# Fitting a nanobody to the antidote protein HigA

The chosen site on HigA, a bacterial addiction module antidote protein, mixes aliphatic and aromatic side chains with charged ones on a largely helical surface. A binder there has to cover nonpolar surface without stranding polar groups away from water. The changes in binding described here were predicted rather than measured, and the structures were computed too.

Target sequence: MVTAHALAIDLRVPAPRINDIVRERRSITPDTALRLARYFGTTPQFWLNLQSSFDLRKAEREVGDKVAKEVRPMSRAA

Starting nanobody: EVQLVESGGGVVQPGGSLRLSCVASRIIPSMNLMAWYRQTPGNQRDWLATIFPKDVTIYADSVKGRFTVSRDNAKNTVYLQMNSLRPEDTALYYCRDYEYDYWGQGTLVTVSS

The predicted pose of the binder on its target:
């Protein structure tokens, strides 16, 4: 069993980083994505895609209604 | 539609054990990063544990030593083994796929004295 603290040491990131990421209290930066990818044998893109999805969901909750009211869909005829 | 289905919840006495299952539909291409959460009425979902690629697991302090996450990729299933259950563990338990942000419907665990 690998603890979050041990994982942070192996990744060479500050000790609370992993818990903050899984709790969605901290973004996965490109630097962290590269470290996670190397450690776990994934692509860096896997981790950045997780962050993009999180950011989009947060934005939808926070400003989605405002955007829907303020920005009209384009009406180009097919 | 992509679905995660939790099961295994029920009523148990304090000190008891339960094993929860989370079965991913075959449409989900992978279960690379999965987590368990729980929720009581009127509160946010609390993170409990995450399972990473290569079965690395981390736990919230409140459940460390009592709960264990495991994964069976052949069955597209993630498990939560819960031991030494307490009344404060009573909650609706959810599994989550971080990659696609899917959540299950939840399975209810009641620990009553």
């Amino acid at each position: 069993m690998v603890t979050a603290h041990a994982l942070a040491i192996d990744l060479r990131v500050p000790a609370p980083r992993i818990n903050d990421i899984v709790r969605e209290r901290r973004s996965i930066t490109p630097d962290t994505a590269l470290r996670l990818a190397r450690y776990f044998g994934t692509t860096p893109q896997f981790w950045l895609n997780l962050q993009s999805s999180f950011d989009l969901r947060k934005a939808e909750r926070e400003v989605g209604d405002k955007v829907a009211k303020e920005v009209r869909p384009m009406s180009r005829a097919a | 539609e992509v679905q995660l289905v939790e099961s295994g919840g029920g009523v148990v006495q304090p000190g008891g054990s339960l094993r929860l299952s989370c079965v991913a539909s075959r449409i989900i291409p992978s279960m690379n990063l999965m987590a368990w959460y729980r929720q009581t009425p009127g509160n946010q979902r609390d993170w409990l544990a995450t399972i990473f690629p290569k079965d690395v697991t981390i736990y919230a302090d409140s459940v460390k030593g009592r709960f264990t996450v495991s994964r069976d990729n052949a069955k597209n299933t993630v498990y939560l083994q819960m031991n030494s259950l307490r009344p404060e563990d009573t909650a609706l338990y959810y599994c989550r796929d971080y990659e696609y942000d899917y959540w299950g419907q939840g399975t209810l665990v009641t620990v009553s004295s």

Numbering runs sequentially along each chain and follows no antibody scheme. Each mutant was built from, and compared with, the best design so far, called the reference. Replacements are always in the binder.

## 1. T50D, V56W, Y59L

Together, T50D, V56W and Y59L gave a large predicted loss. In CDR2, T50 had touched target V22, V56 had met target V2 and F40, and Y59 had rested on target M1. The mutant could not be placed reliably. A carboxylate or a bulky indole may have suited this nonpolar surface poorly.

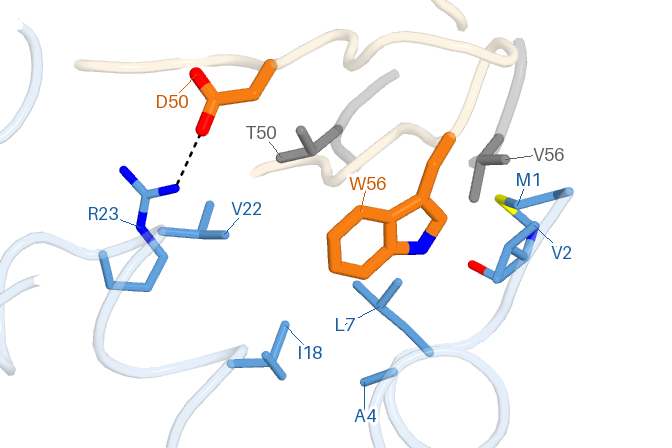
V56W and T50D near target V2, L7 and V22, with old side chains gray, new ones orange and target residues blue. Only one of the repeated predictions is pictured each time, with dashes for its possible hydrogen bonds; the text goes by what most predictions agree on, which may be fewer bonds.

## 2. L33F

L33F, in CDR1, produced a predicted gain and became the reference. Leucine had contacted target W47, whereas phenylalanine also reached target L50. The larger ring probably covered this hydrophobic patch more fully. Elsewhere, binder Y37 gained hydrogen bonds to target E24 and the V22 backbone.

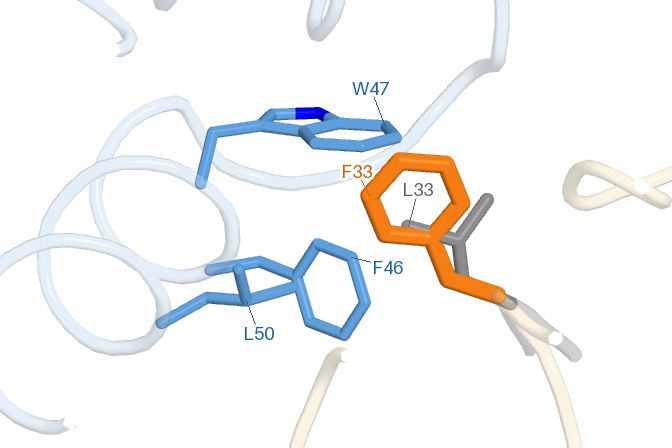
L33F beside target F46, W47 and L50.

## 3. T50F, F52I, T57K

With T50F, F52I and T57K, the model found binding much less likely. Binder T50 had met target V22, F52 had lain against target L7, V22 and F40, and T57 had hydrogen-bonded to target V2, backbone to backbone. No dependable pose emerged. Redistributing bulk within CDR2 may have spoiled its fit.

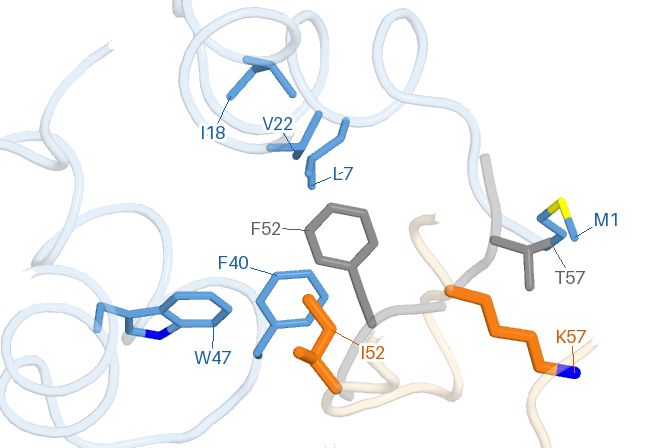
F52I and T57K near target M1, L7, V22 and F40.

## 4. I58V, R96E

The pair I58V and R96E brought a predicted loss. Binder I58 had touched target T3, A4 and V22, but the shorter valine kept only A4. In CDR3, R96's salt bridge to target E24 gave way to one between E96 and target R25. Reduced packing, charge reversal or both could have been responsible.

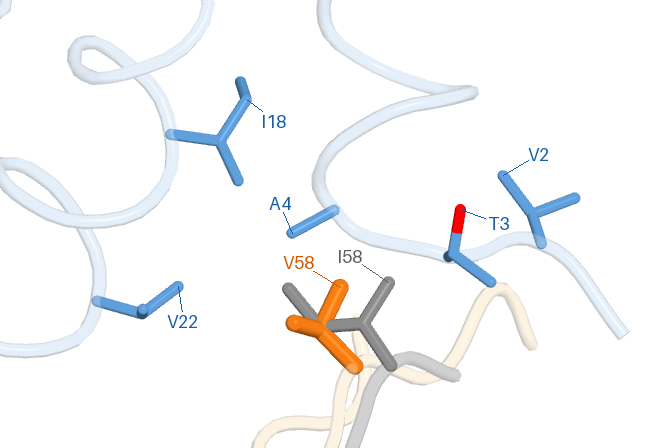
I58V near target T3, A4 and V22.

## 5. P53V, Y59N

A large predicted loss followed P53V and Y59N. Binder P53 had nestled against target F40, T42 and W47, and Y59 against target M1. The mutant's position was uncertain. Removing proline may have loosened CDR2, while asparagine offered little nonpolar surface to a methionine.

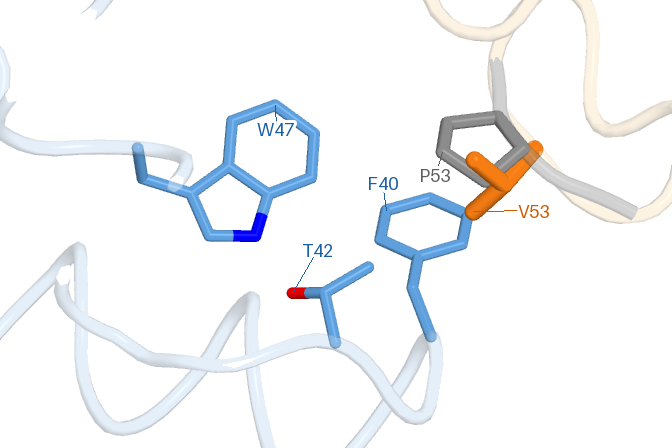
P53V near target F40, T42 and W47.

## 6. Y59F, E99Q

Y59F with E99Q was more likely to bind, by the model, and became the reference. Binder F59 retained the contact with target M1, suggesting that the hydroxyl was dispensable. Binder E99 had touched target F46. Q99 instead lay against target L50 and S53, hydrogen-bonding to S53 and, through its backbone, to F54. Neither replacement could be credited separately.

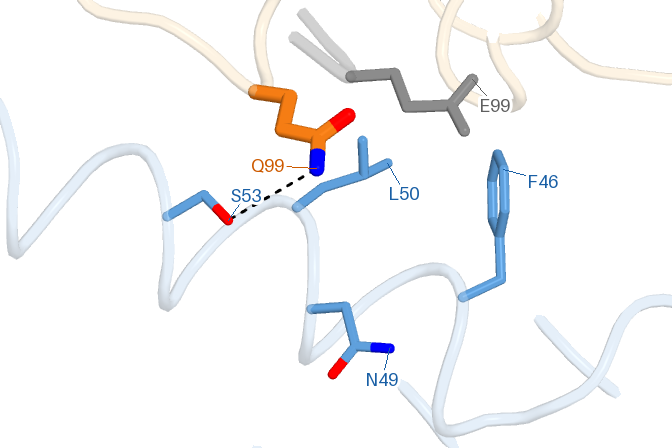
E99Q near target F46, L50 and S53.

## 7. F52W, I58E, Y100Q

Combining F52W, I58E and Y100Q caused a large predicted loss. Binder F52 and I58 had both pressed against target V22 and its neighbors, while Y100 had grazed target F54 and R57. No trustworthy complex resulted. An enlarged ring and a new charge plausibly disturbed the hydrophobic core of the interface.

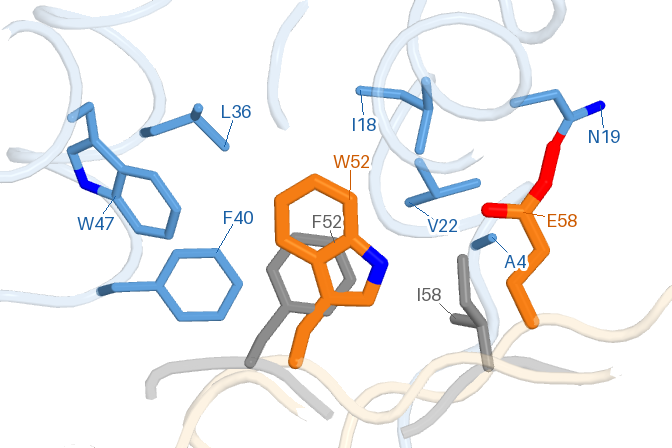
F52W and I58E near target A4, V22 and F40.

## 8. D101N

D101N alone was less likely to bind, by the model. Aspartate had touched target F54 and formed a salt bridge with target R61. Neutral asparagine lay against target R57 instead, and binder Q99 lost its backbone hydrogen bond to target F54. In this version of CDR3, the charge may have helped hold the loop in place.

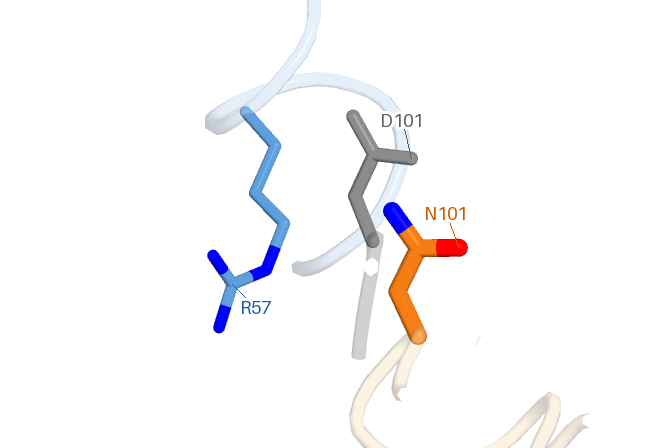
D101N beside target R57, with the old binder laid onto the new pose.

## 9. F33L, K54E, I58V

F33L, K54E and I58V led to a large predicted loss. Binder F33 had spanned target F46, W47 and L50, K54 had brushed target F40 and G41, and I58 had met target T3, A4 and V22. The model settled on no convincing arrangement. Shrinking hydrophobic side chains was a plausible cause, though the charge reversal could also have mattered.

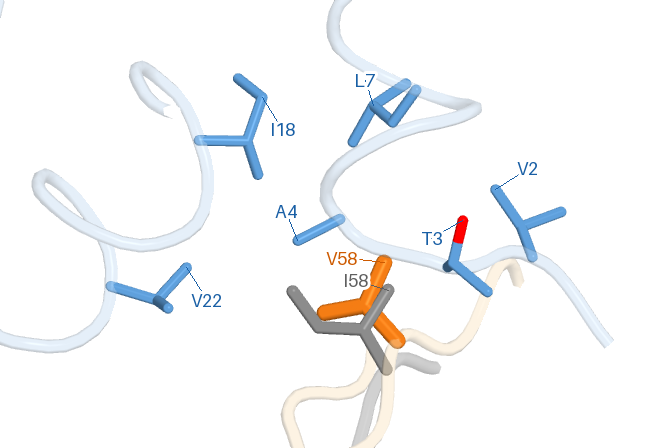
I58V near target T3, A4 and V22.

## 10. S30R, N32Q, F33L

The CDR1 replacements S30R, N32Q and F33L made binding far less likely, by the model. Binder S30 had skimmed target F46 and L50, but R30 found no lasting partner. Q32 met target F46 more fully than N32 had. L33 kept only target W47 from the patch that phenylalanine had covered, consistent with mutant 2.

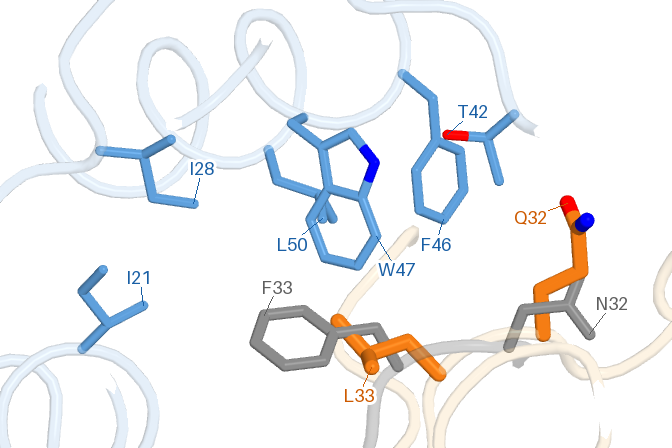
F33L and N32Q near target F46, W47 and L50.

## 11. Q99E, D101N, Y102P

Q99E, D101N and Y102P yielded a predicted gain, and this mutant became the reference. Binder E99 kept the contacts with target L50 and S53, while its backbone hydrogen bond moved from target F54 to R57. N101 exchanged the salt bridge with target R61 for a hydrogen bond to R57. P102 just reached R61, where tyrosine had lacked a steady contact. Since D101N alone had been unfavorable, its neighbors apparently mattered.

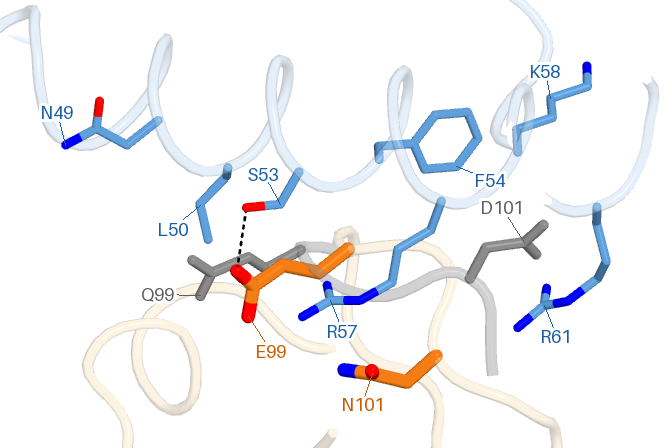
Q99E and D101N near target S53, F54, R57 and R61.

## 12. Y98K, P102A

For Y98K with P102A, the predicted loss was large. Binder Y98 had lain against target V22 and E24 and hydrogen-bonded to the V22 backbone. Lysine formed a salt bridge with E24 but abandoned V22, and A102 lost proline's light touch on target R61. The added ion pair evidently did not offset the other changes.

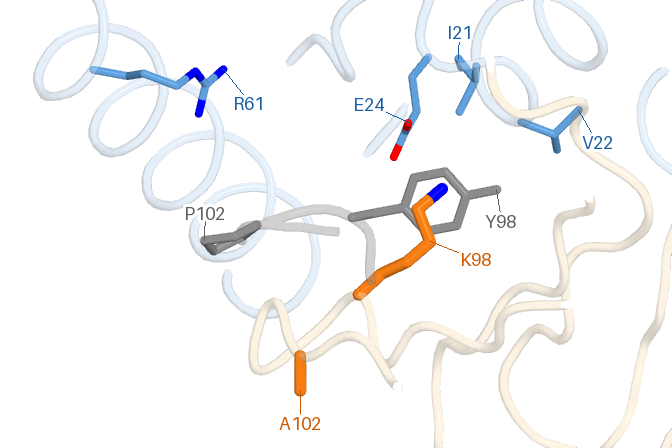
Y98K and P102A near target V22, E24 and R61.

## 13. N32I, P53L, Y100Q

The mutant carrying N32I, P53L and Y100Q was much less likely to bind, by the model. Binder N32 had only grazed target F46, but P53 had fitted against target F40, T42 and W47. Y100 by now lay along target F54, R57, K58 and R61. No reliable pose remained, perhaps because the proline and tyrosine rings were both gone.

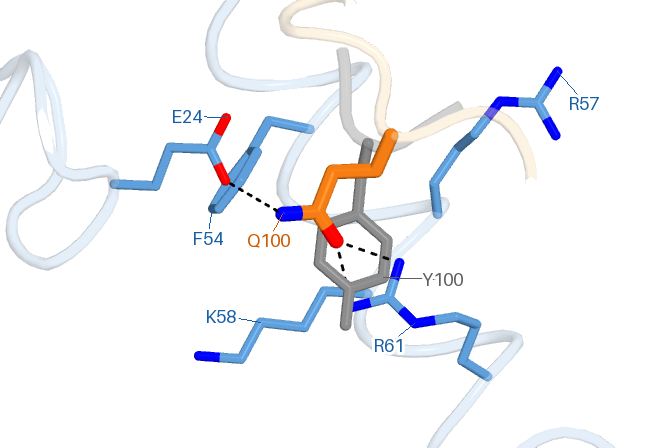
Y100Q near target F54, R57, K58 and R61.

## 14. E99Q

E99Q left predicted binding essentially unchanged, and the reference stayed. Both side chains touched target L50 and S53, with the same hydrogen bonds, so charge seemed unimportant here. This mutant differed from the unfavorable mutant 8 only by Y102P, which points to proline helping alongside N101, possibly by restraining the CDR3 backbone.

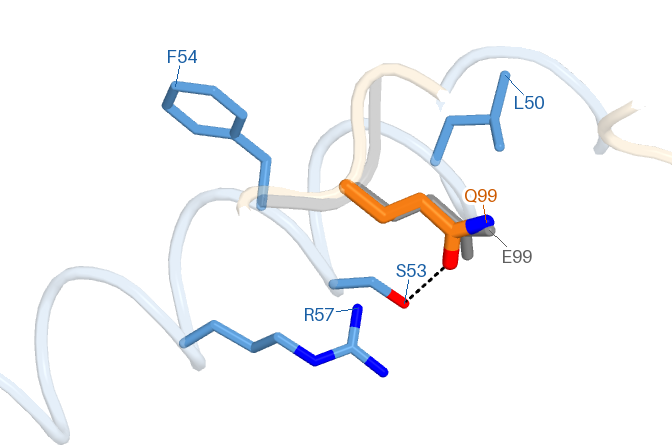
E99Q beside target L50, S53 and R57.

## 15. D97Y, N101D

D97Y and N101D resulted in a large predicted loss. Binder D97 had barely reached target E24, and tyrosine made no stable contact. D101 traded asparagine's hydrogen bond to target R57 for a salt bridge with R61, while binder Y100 lost target F54 and K58. These contacts did not clearly explain the size of the loss.

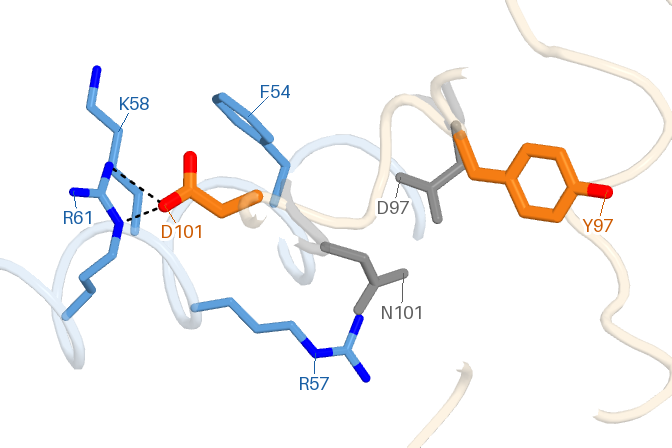
N101D and D97Y, with target F54, R57, K58 and R61.

## 16. F33D

By itself, F33D produced a large predicted loss. The ring had covered target F46, W47 and L50, and with aspartate the binder could not be positioned reliably. A small, charged side chain probably both uncovered this patch and resisted burial against it.

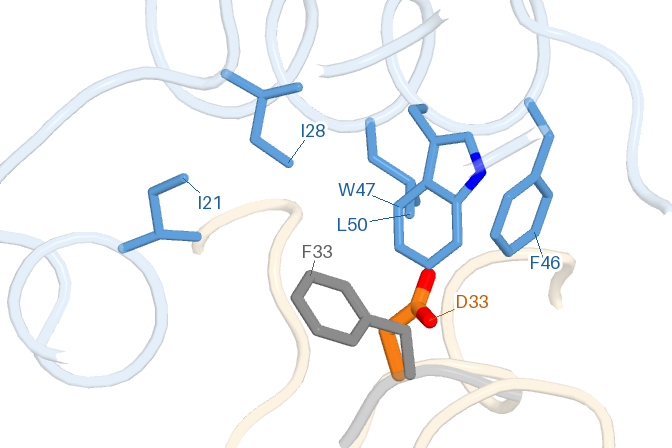
F33D near target F46, W47 and L50, with the mutant laid onto the earlier design's pose.

## 17. T57V, N101D

T57V with N101D gave a predicted loss. Binder T57's backbone hydrogen bond to target V2 dwindled to a faint contact with valine. D101 again paired with target R61, and binder Y100 again lost target F54 and K58. This recurrence suggested that, alongside P102, aspartate unsettled the neighboring tyrosine, though neither mutant isolated it.

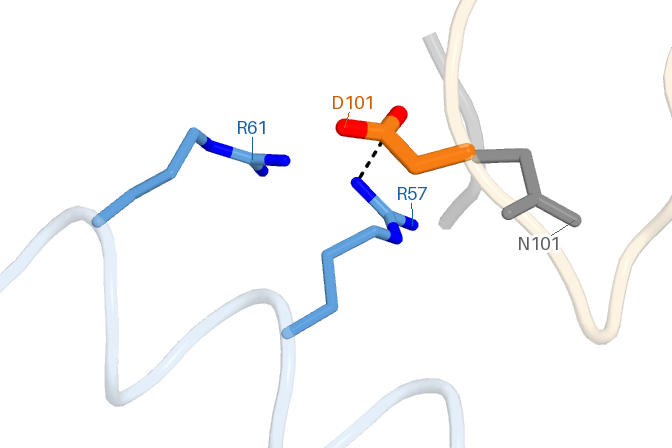
N101D beside target R57 and R61.

## What this target wants from a binder

The best design was mutant 11, which carried L33F, Y59F, D101N and Y102P. It showed a large predicted gain over the start, with a confidently modelled interface.

Final nanobody: EVQLVESGGGVVQPGGSLRLSCVASRIIPSMNFMAWYRQTPGNQRDWLATIFPKDVTIFADSVKGRFTVSRDNAKNTVYLQMNSLRPEDTALYYCRDYEYNPWGQGTLVTVSS

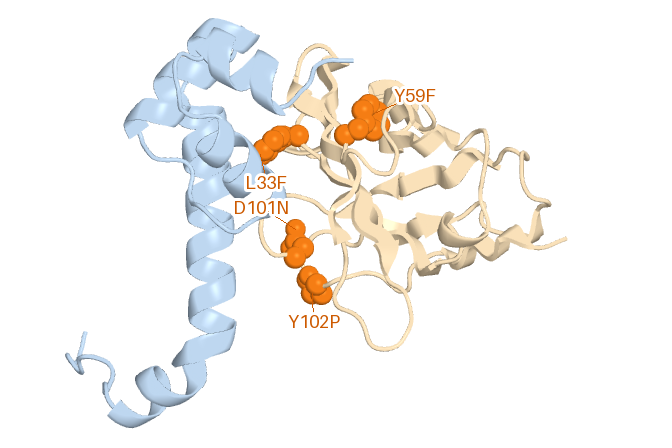
The final complex, with the target pale blue, the binder pale orange and side chains that differ from the start as orange spheres.

The predictions most clearly favored an aromatic ring at binder position 33, over target F46, W47 and L50. They also favored keeping CDR2 compact and largely nonpolar, with T50, F52, P53, V56 and I58 against the surface around target V22 and F40, and a ring at 59 against target M1. Those positions were only tested in combinations.

In CDR3, the favored design paired R96 with target E24, set Y98 against target V22 and laid Y100 along target F54, R57, K58 and R61. Position 99 accepted glutamate or glutamine, and N101 was favored in company with P102.

The predictions disfavored a smaller or charged residue at 33, and combinations that put acids on CDR2's nonpolar face or altered its bulk. A new salt bridge did not ensure a predicted gain when packing and hydrogen bonds were lost with it.